# Nanobody mutations against a nucleotidyltransferase family protein

The target is a nucleotidyltransferase family protein from the Terrabacteria group.

Target sequence: MDVEKKLSVLSKIGKALNENNIVWAVGGSLLLYLKGKADVFQDIDIMAMEDHIKELKKILQQYGDLELPNPNVRYKTRHFLEFTIDEVDVDVMAGFVIIHKGKEYDCSLHPESITEHLLINDVYIPLQSLTEWRRYYALMGRTEKVEMIDR

Starting nanobody, numbered sequentially like the target: QVQLVESGGGVVQTGDSLMLSCTVSGHTFSTYGMGWFRQTPRKQREFVAAISPSGLLQIYGNSVKGRFTVSRDNAKNMVYLRMNSLKPEDTAVYFCAVNRKPGRLSTGPEDFAYWGQGTQVTVSS

In silico complex, binder last:
């Protein structure tokens, strides 16, 4: 179960993405966990630049399986890829869009907003900010996540 | 009762190396992650390094990348921080800490329950 296994997967794929000059960052529950705001996380959540998503897909398919898209579901987020890598779920979003009170909010990754990195297994892991994800969770109506961040 | 005691601090020159040690007593050390933090006057504690219970994974903050190494010896209940290529901005009180729950590996000070009293590191130019 296992934070160590999940972070090893993160560092393995992060190394590959960095070596191929993919602009990406960790978000979601993994960000909250790393910053000490959440007790648990399940999936590795990654945001990526939209124009890098095709290359990212090819890179990650070398490491694990891509789940087929559900043809009966439409997303406002323009790219949403789900991988299983060494039994760890890795979710990738590009062109991230949140619907709030009937309005679309474009929450796509901007390279200039990536201001924090961690070094995990000698791999630089870029992080999105808690400020960004507080806003995203508020727009999603995830008040429990907002409260975790505000603790 | 849990006690953490840091040692190995001191005054050194820019470019020097220094190794800090932390002894943990009164705790099931091997199932818990450990962290190193530092604090200067008027600032919040800054994350420096964390190490998983097994010692297989380490996380480092951006400011110390490539210069610091965290390690642990579970048989001796010790965690270490080797600091290479020290700079004046590394001057701080360094604290070791134990994660709040077993099996955790995080960088946020809120996720750490027990803290040492700290050891001063001063890097002169």
């Amino acid at each position: 179960m296992d934070v160590e296994k999940k972070l090893s997967v993160l560092s393995k794929i992060g190394k590959a993405l960095n070596e191929n000059n993919i602009v990406w960052a960790v978000g979601g529950s993994l960000l909250l966990y790393l910053k000490g705001k959440a007790d648990v996380f399940q999936d590795i959540d990654i945001m990526a630049m939209e124009d890098h998503i095709k290359e990212l897909k090819k890179i990650l398919q070398q490491y694990g399986d891509l789940e087929l898209p559900n043809p009966n579901v439409r997303y406002k987020t323009r790219h949403f890829l789900e991988f299983t890598i060494d039994e760890v779920d890795v979710d990738v979003m590009a062109g991230f869009v949140i619907i709030h009170k009937g309005k679309e909010y474009d929450c796509s990754l901007h390279p200039e907003s990536i201001t924090e990195h961690l070094l995990i297994n000698d791999v630089y892991i870029p992080l999105q900010s808690l400020t960004e994800w507080r806003r995203y969770y508020a727009l999603m109506g995830r008040t429990e996540k907002v409260e975790m961040i505000d603790r | 009762q849990v006690q953490l005691v840091e040692s190995g601090g001191g005054v050194v020159q820019t470019g020097d190396s220094l190794m800090l040690s932390c002894t943990v007593s009164g705790h099931t050390f091997s199932t818990y992650g450990m962290g190193w933090f530092r604090q200067t006057p008027r600032k919040q504690r800054e994350f420096v390094a964390a190490i998983s219970p097994s010692g297989l994974l380490q996380i480092y903050g951006n400011s110390v990348k490539g210069r610091f190494t965290v390690s642990r010896d579970n048989a001796k209940n010790m965690v270490y921080l080797r600091m290479n290529s020290l700079k004046p901005e590394d001057t701080a009180v360094y604290f070791c800490a134990v994660n709040r729950k077993p099996g955790r590996l995080s960088t946020g000070p809120e996720d750490f329950a027990y803290w040492g009293q700290g050891t001063q590191v001063t890097v002169s130019s």

All structures and binding changes here come from a model's prediction of each variant's interface, not from measurement.

## S54G

Against the starting design, our first reference, S54G is predicted to be severely damaging. The binder's S54, in CDR2, hydrogen bonds to E4 on a target helix. Glycine has no hydroxyl to offer that carboxylate, and the model finds no reliable pose, suggesting that this bond helps anchor the loop.

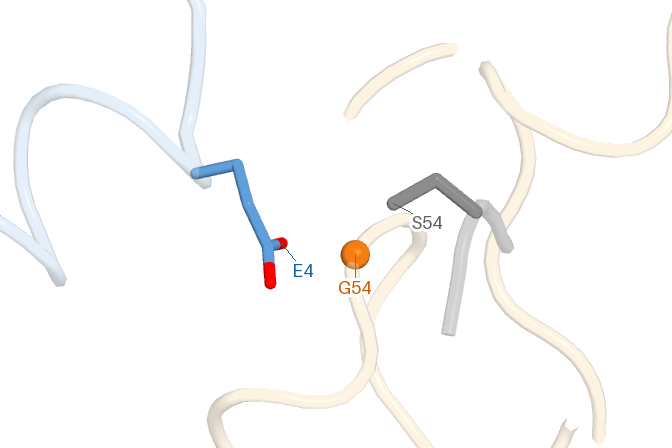
S54G beside the target's E4, with the old side chain gray, the new one orange and target residues blue. Dashes in these pictures mark polar contacts in a single prediction; only those that persist from model to model count as bonds in the text.

## L56E

L56E is predicted to be tolerated, with essentially no change, so the reference stays. This CDR2 leucine only grazes the target's E4, and glutamate puts a like charge nearby. The position may be peripheral enough for the side chain to escape much repulsion.

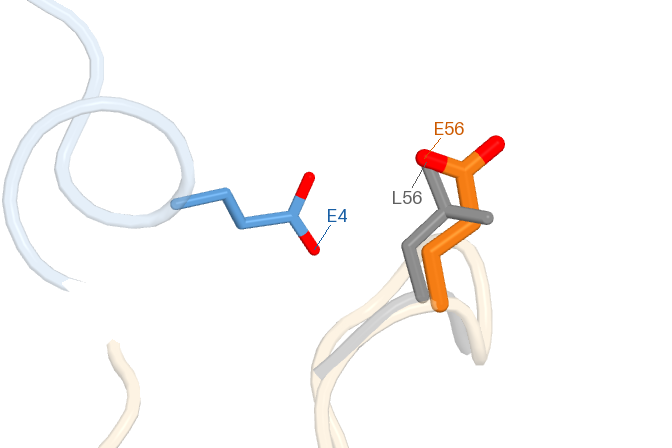
L56E and the target's E4.

## S52N/S54T/L57F

Together, S52N/S54T/L57F are predicted to diminish binding sharply. In the reference, both CDR2 serines hydrogen bond to the target's E4, while the binder's L57 packs against target residues E4, L7 and N121. The candidate has no dependable pose. Three larger side chains may crowd this patch, but their effects cannot be separated.

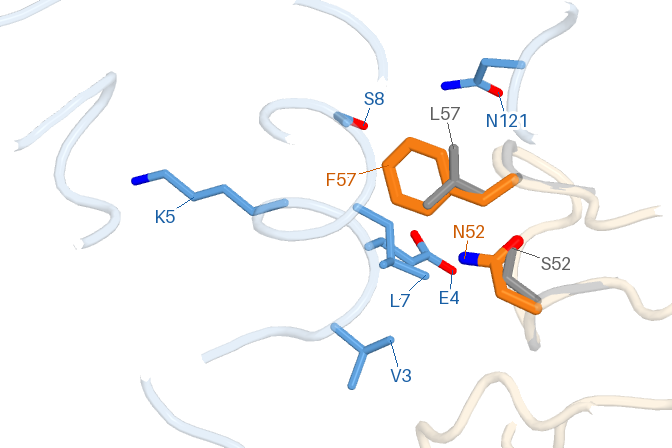
L57F and S52N, overlaid on the reference pose, near target residues E4, L7 and N121.

## S54H

The prediction for S54H is heavily damaging, with no convincing placement of the binder. Histidine can donate a hydrogen bond, but its ring is much bulkier than serine. Taken with S54G, this suggests that the target's E4 needs a small, precisely placed donor here.

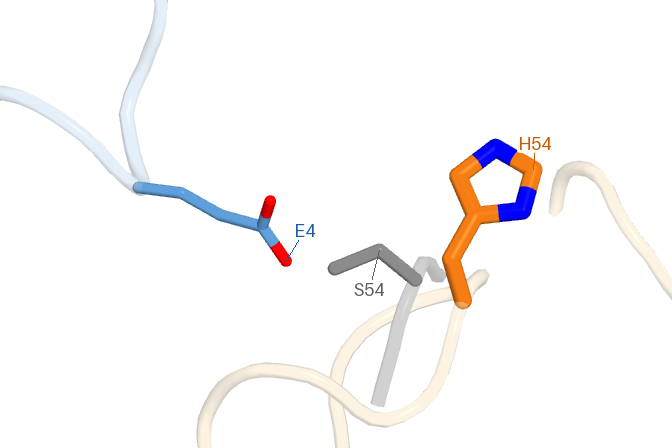
S54H next to the target's E4.

## L56D/Q58T/S106G

L56D/Q58T/S106G is predicted to boost binding and becomes the reference. In CDR2, Q58 only brushes the target, whereas T58 hydrogen bonds through its backbone to the target's N121. The binder's D56 sits near the like charge of target E4. In CDR3, G106 gives up serine's packing against target L34.

Elsewhere, the binder's L105 gains packing on target V3 and E4, and its R104 trades a hydrogen bond to target Y33 for one to the target's D39 backbone. That aspartate loses its salt bridge to binder K101, but also its unfavorable proximity to binder D111. Better seating of both loops may explain the gain, though no single mutation can be credited.

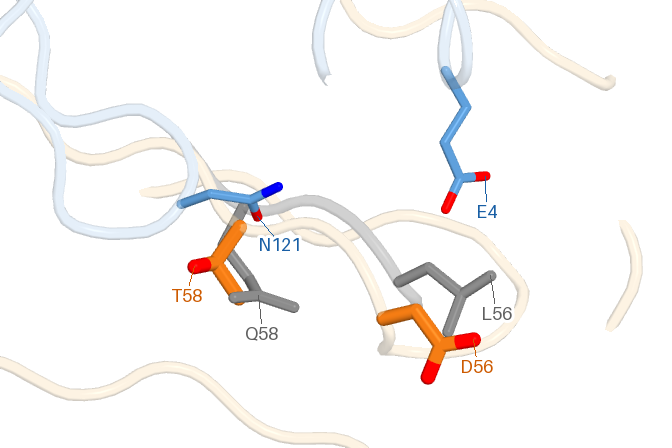
Q58T and L56D with the target's E4 and N121.

## G103S/L105Y

This CDR3 pair, G103S/L105Y, is predicted to be damaging and is not kept. Tyrosine preserves leucine's packing on target V3, E4 and L7 and its backbone bond to target Y33, and adds a hydrogen bond to E4. Position 103 stays at the fringe, while the binder's L57 loses its packing on target N121. An added hydrogen bond does not guarantee a better interface.

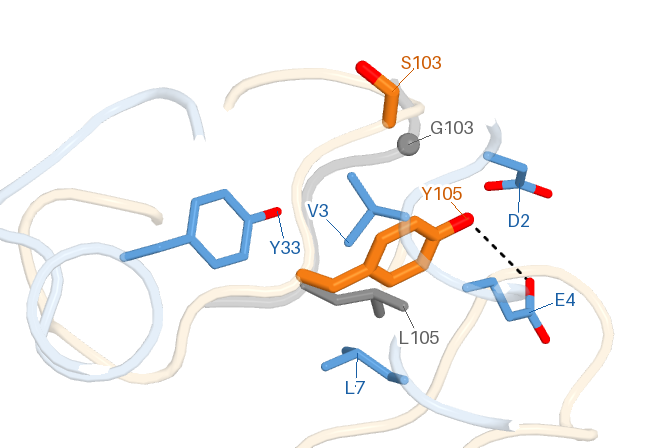
L105Y and G103S with target residues V3, E4, L7 and Y33.

## T58V/I59W/T107I

T58V/I59W/T107I is predicted to diminish binding greatly, leaving no trustworthy pose. In the reference, the binder's T58 bonds to target N121, I59 packs on target strand residues L118 and I120, and CDR3's T107 bonds to target L34 while also packing on L118. Enlarging both side chains that meet L118 may overfill the space, although any of the mutations could be responsible.

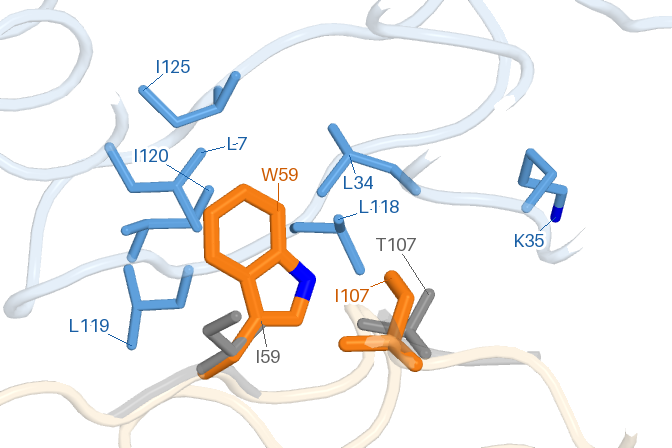
I59W and T107I, overlaid on the reference pose, around target residues L34, L118 and I120.

## T107V

T107V is predicted to be advantageous and is carried forward. Valine keeps the backbone-to-backbone bond with the target's L34 and the packing on its L118, losing only threonine's additional hydrogen bond to the L34 backbone. A methyl replaces a hydroxyl at nearly constant size, which probably suits a site between leucines.

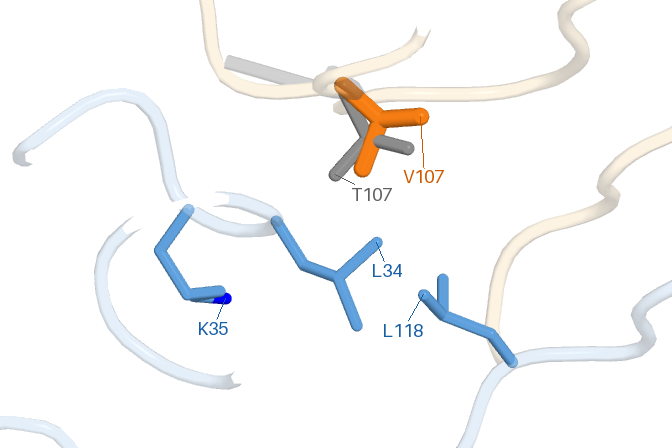
T107V with the target's L34, K35 and L118.

## L57R

A steep drop in binding is predicted for L57R. The reference's L57 nestles against target E4, L7, I120 and N121. Arginine might seem a good partner for E4, but the model cannot settle on a pose. A long, charged side chain likely fits poorly against the nonpolar L7 and I120.

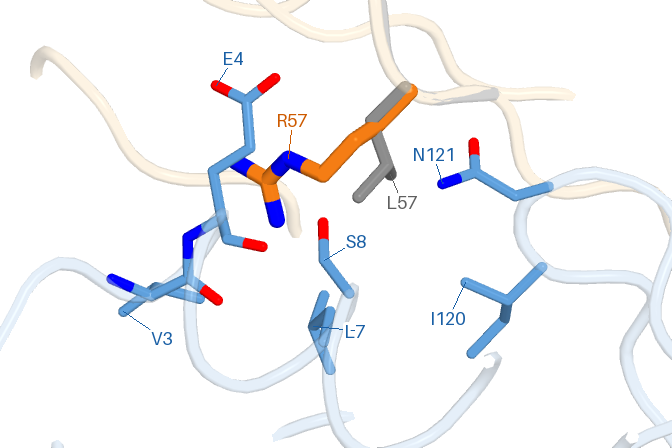
L57R, overlaid on the reference pose, among target residues E4, L7, I120 and N121.

## L57Y/V107G/G108D

The combination L57Y/V107G/G108D is predicted to be very damaging and yields no credible pose. It puts a ring in the space L57 occupies, removes the valine that packs on target L118, and adds charge at CDR3's G108, whose backbone bonds to target L34. Each is a plausible cause.

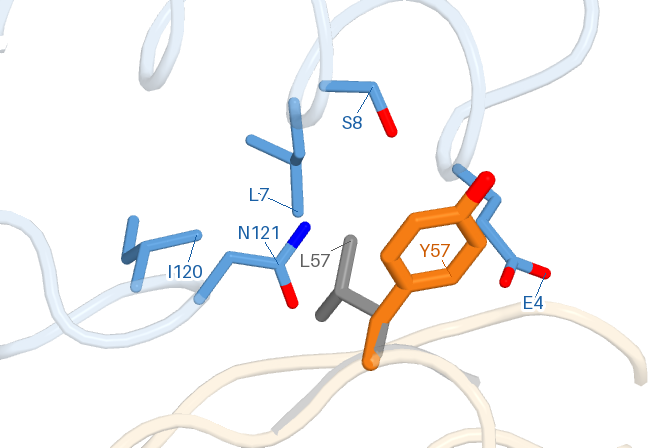
L57Y, overlaid on the reference pose, near target residues E4, L7, I120 and N121.

## G103S

On its own, G103S is predicted to diminish binding, so glycine stays. Either residue makes only glancing contact with target V3 and Y33, yet the binder's L57 again loses its packing on target N121. Direct contacts do not explain this; glycine may permit a favorable loop shape. G103S could therefore account for the earlier G103S/L105Y result, leaving tyrosine's effect unresolved.

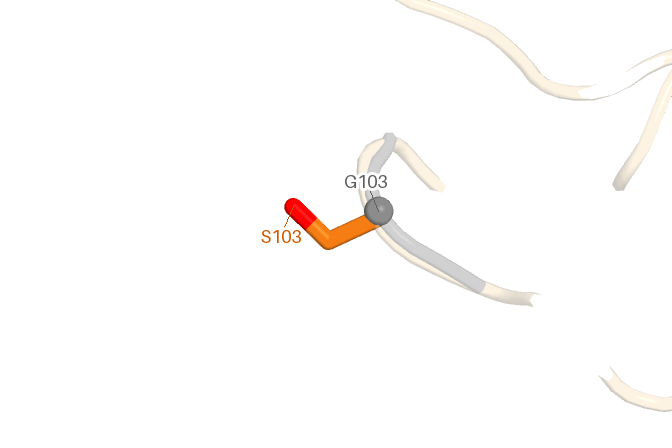
G103S, with no target residue close enough to be drawn.

## T28P/G108A

T28P/G108A is predicted to be advantageous, giving a new reference. Position 28, in CDR1, has no consistent target contact before or after. At binder position 108, glycine's backbone bond to target L34 gives way to alanine packing on target K35. That packing may help, or proline may stiffen CDR1; this candidate cannot distinguish them.

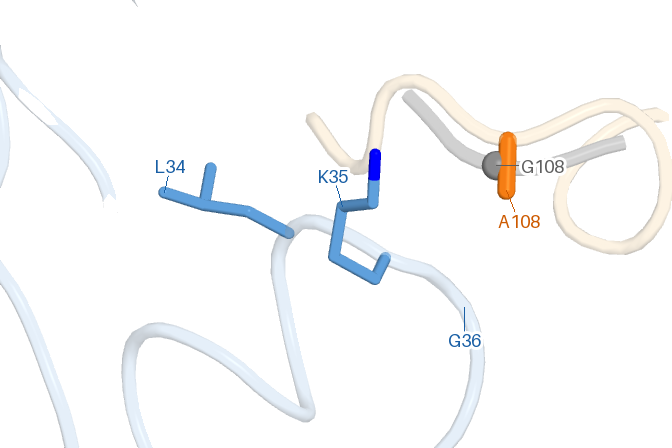
G108A beside target residues L34, K35 and G36.

## D111N

Binding is predicted to diminish with D111N, which is not kept. Both side chains at this CDR3 position merely skim target Y33, L34 and G36. The losses lie elsewhere: binder N62's packing on target E116, binder R104's bond to the target's A38 backbone, and binder E110's salt bridge to target K37. The aspartate may help organize its own loop.

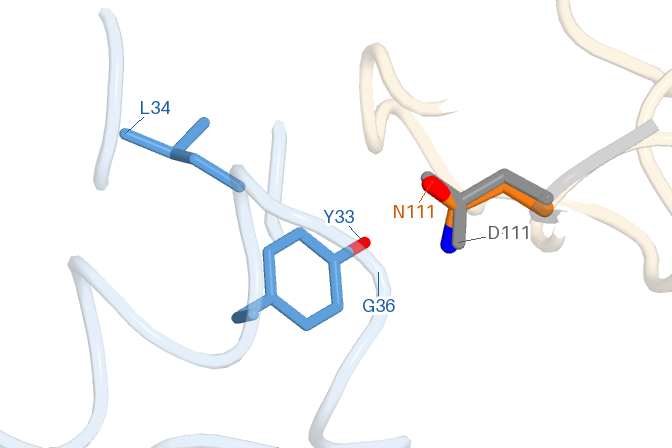
D111N with target residues Y33, L34 and G36.

## P53L/L57Y

P53L/L57Y is predicted to be strongly damaging, and no reliable pose emerges. The binder's P53 hardly touches target E4, but may hold the flanking serines in position. Every candidate replacing L57 with a larger residue has fared badly, consistent with a tight site, though the aromatic replacements always come with other mutations.

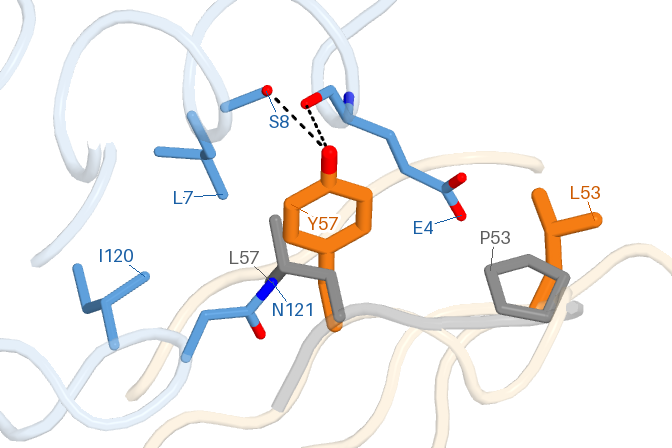
L57Y and P53L near target residues E4, L7, I120 and N121.

## R104G

R104G is predicted to boost binding and joins the reference. The CDR3 arginine packs on target Y33, bonds to the backbone of target A38 and D39, and forms a salt bridge with D39. Glycine keeps only a light touch on Y33, while the binder's K101 gains a bond to the D39 backbone. The contacts alone do not explain the gain; a more flexible loop may settle better.

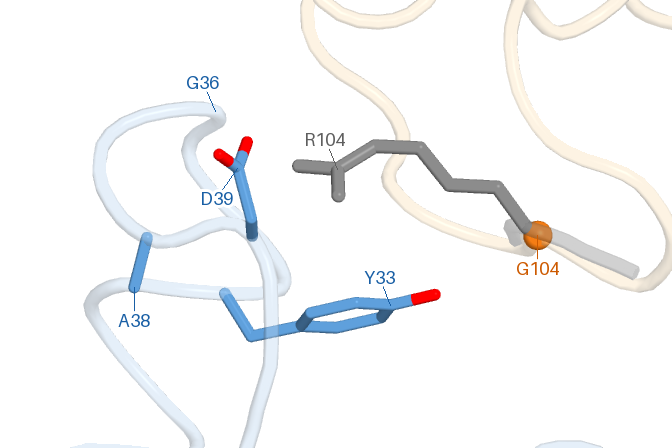
R104G with target residues Y33, G36, A38 and D39.

## A108P

For A108P, the prediction is severely damaging, and alanine stays. Proline keeps the packing on target K35 and adds contact with target G36, so lost packing is not the explanation. Its ring restricts the backbone and removes the amide hydrogen, which may disturb the loop beside the binder's V107.

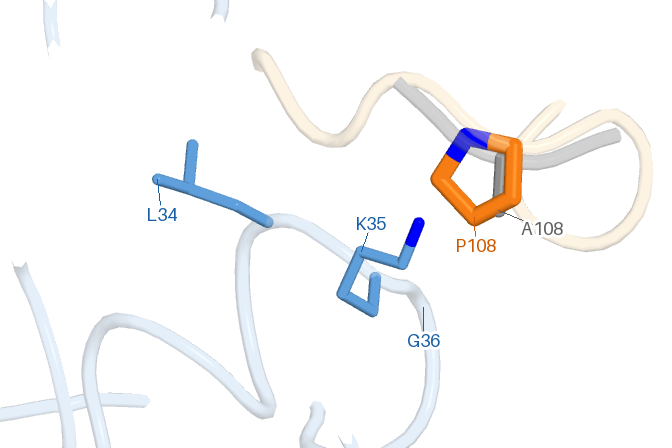
A108P against target residues L34, K35 and G36.

## The final design

The best design carries T28P/L56D/Q58T/R104G/S106G/T107V/G108A. It is predicted to bind far better than the starting nanobody, with a confidently modelled interface.

Final sequence: QVQLVESGGGVVQTGDSLMLSCTVSGHPFSTYGMGWFRQTPRKQREFVAAISPSGDLTIYGNSVKGRFTVSRDNAKNMVYLRMNSLKPEDTAVYFCAVNRKPGGLGVAPEDFAYWGQGTQVTVSS

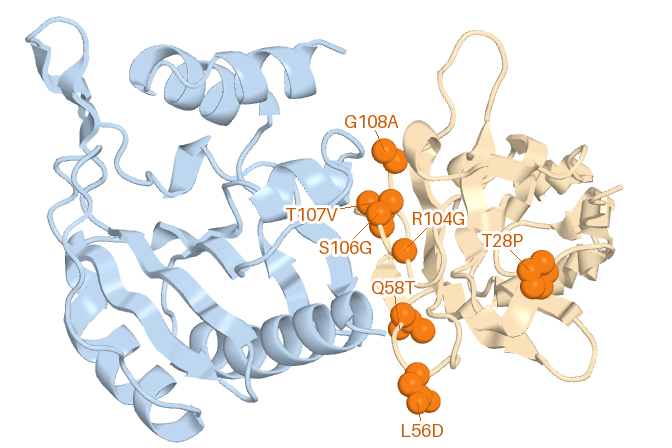
The final complex, with the target pale blue, the binder pale orange and mutated side chains as orange spheres.

## What this target wants

Around the target's E4, the predictions favor small hydrogen bond donors, the binder's S52 and S54. Its nonpolar surface at L7, L118 and I120 suits moderately sized aliphatic side chains: binder L57, I59, L105 and V107, supported by framework F47.

Backbone hydrogen bonds join binder T58 to target N121, Y60 to target L119, L105 to target Y33 and V107 to target L34. At the edges, binder N62 bonds to target H117, A108 packs on target K35, and R100 and K101 engage target D39.

The predictions also favor glycine at binder positions 103 and 104 and aspartate at 111, while position 56 accepts an acid. They argue against replacing S54, putting arginine at 57 or proline at 108, and, less certainly, adding aromatic bulk at 57 or 59.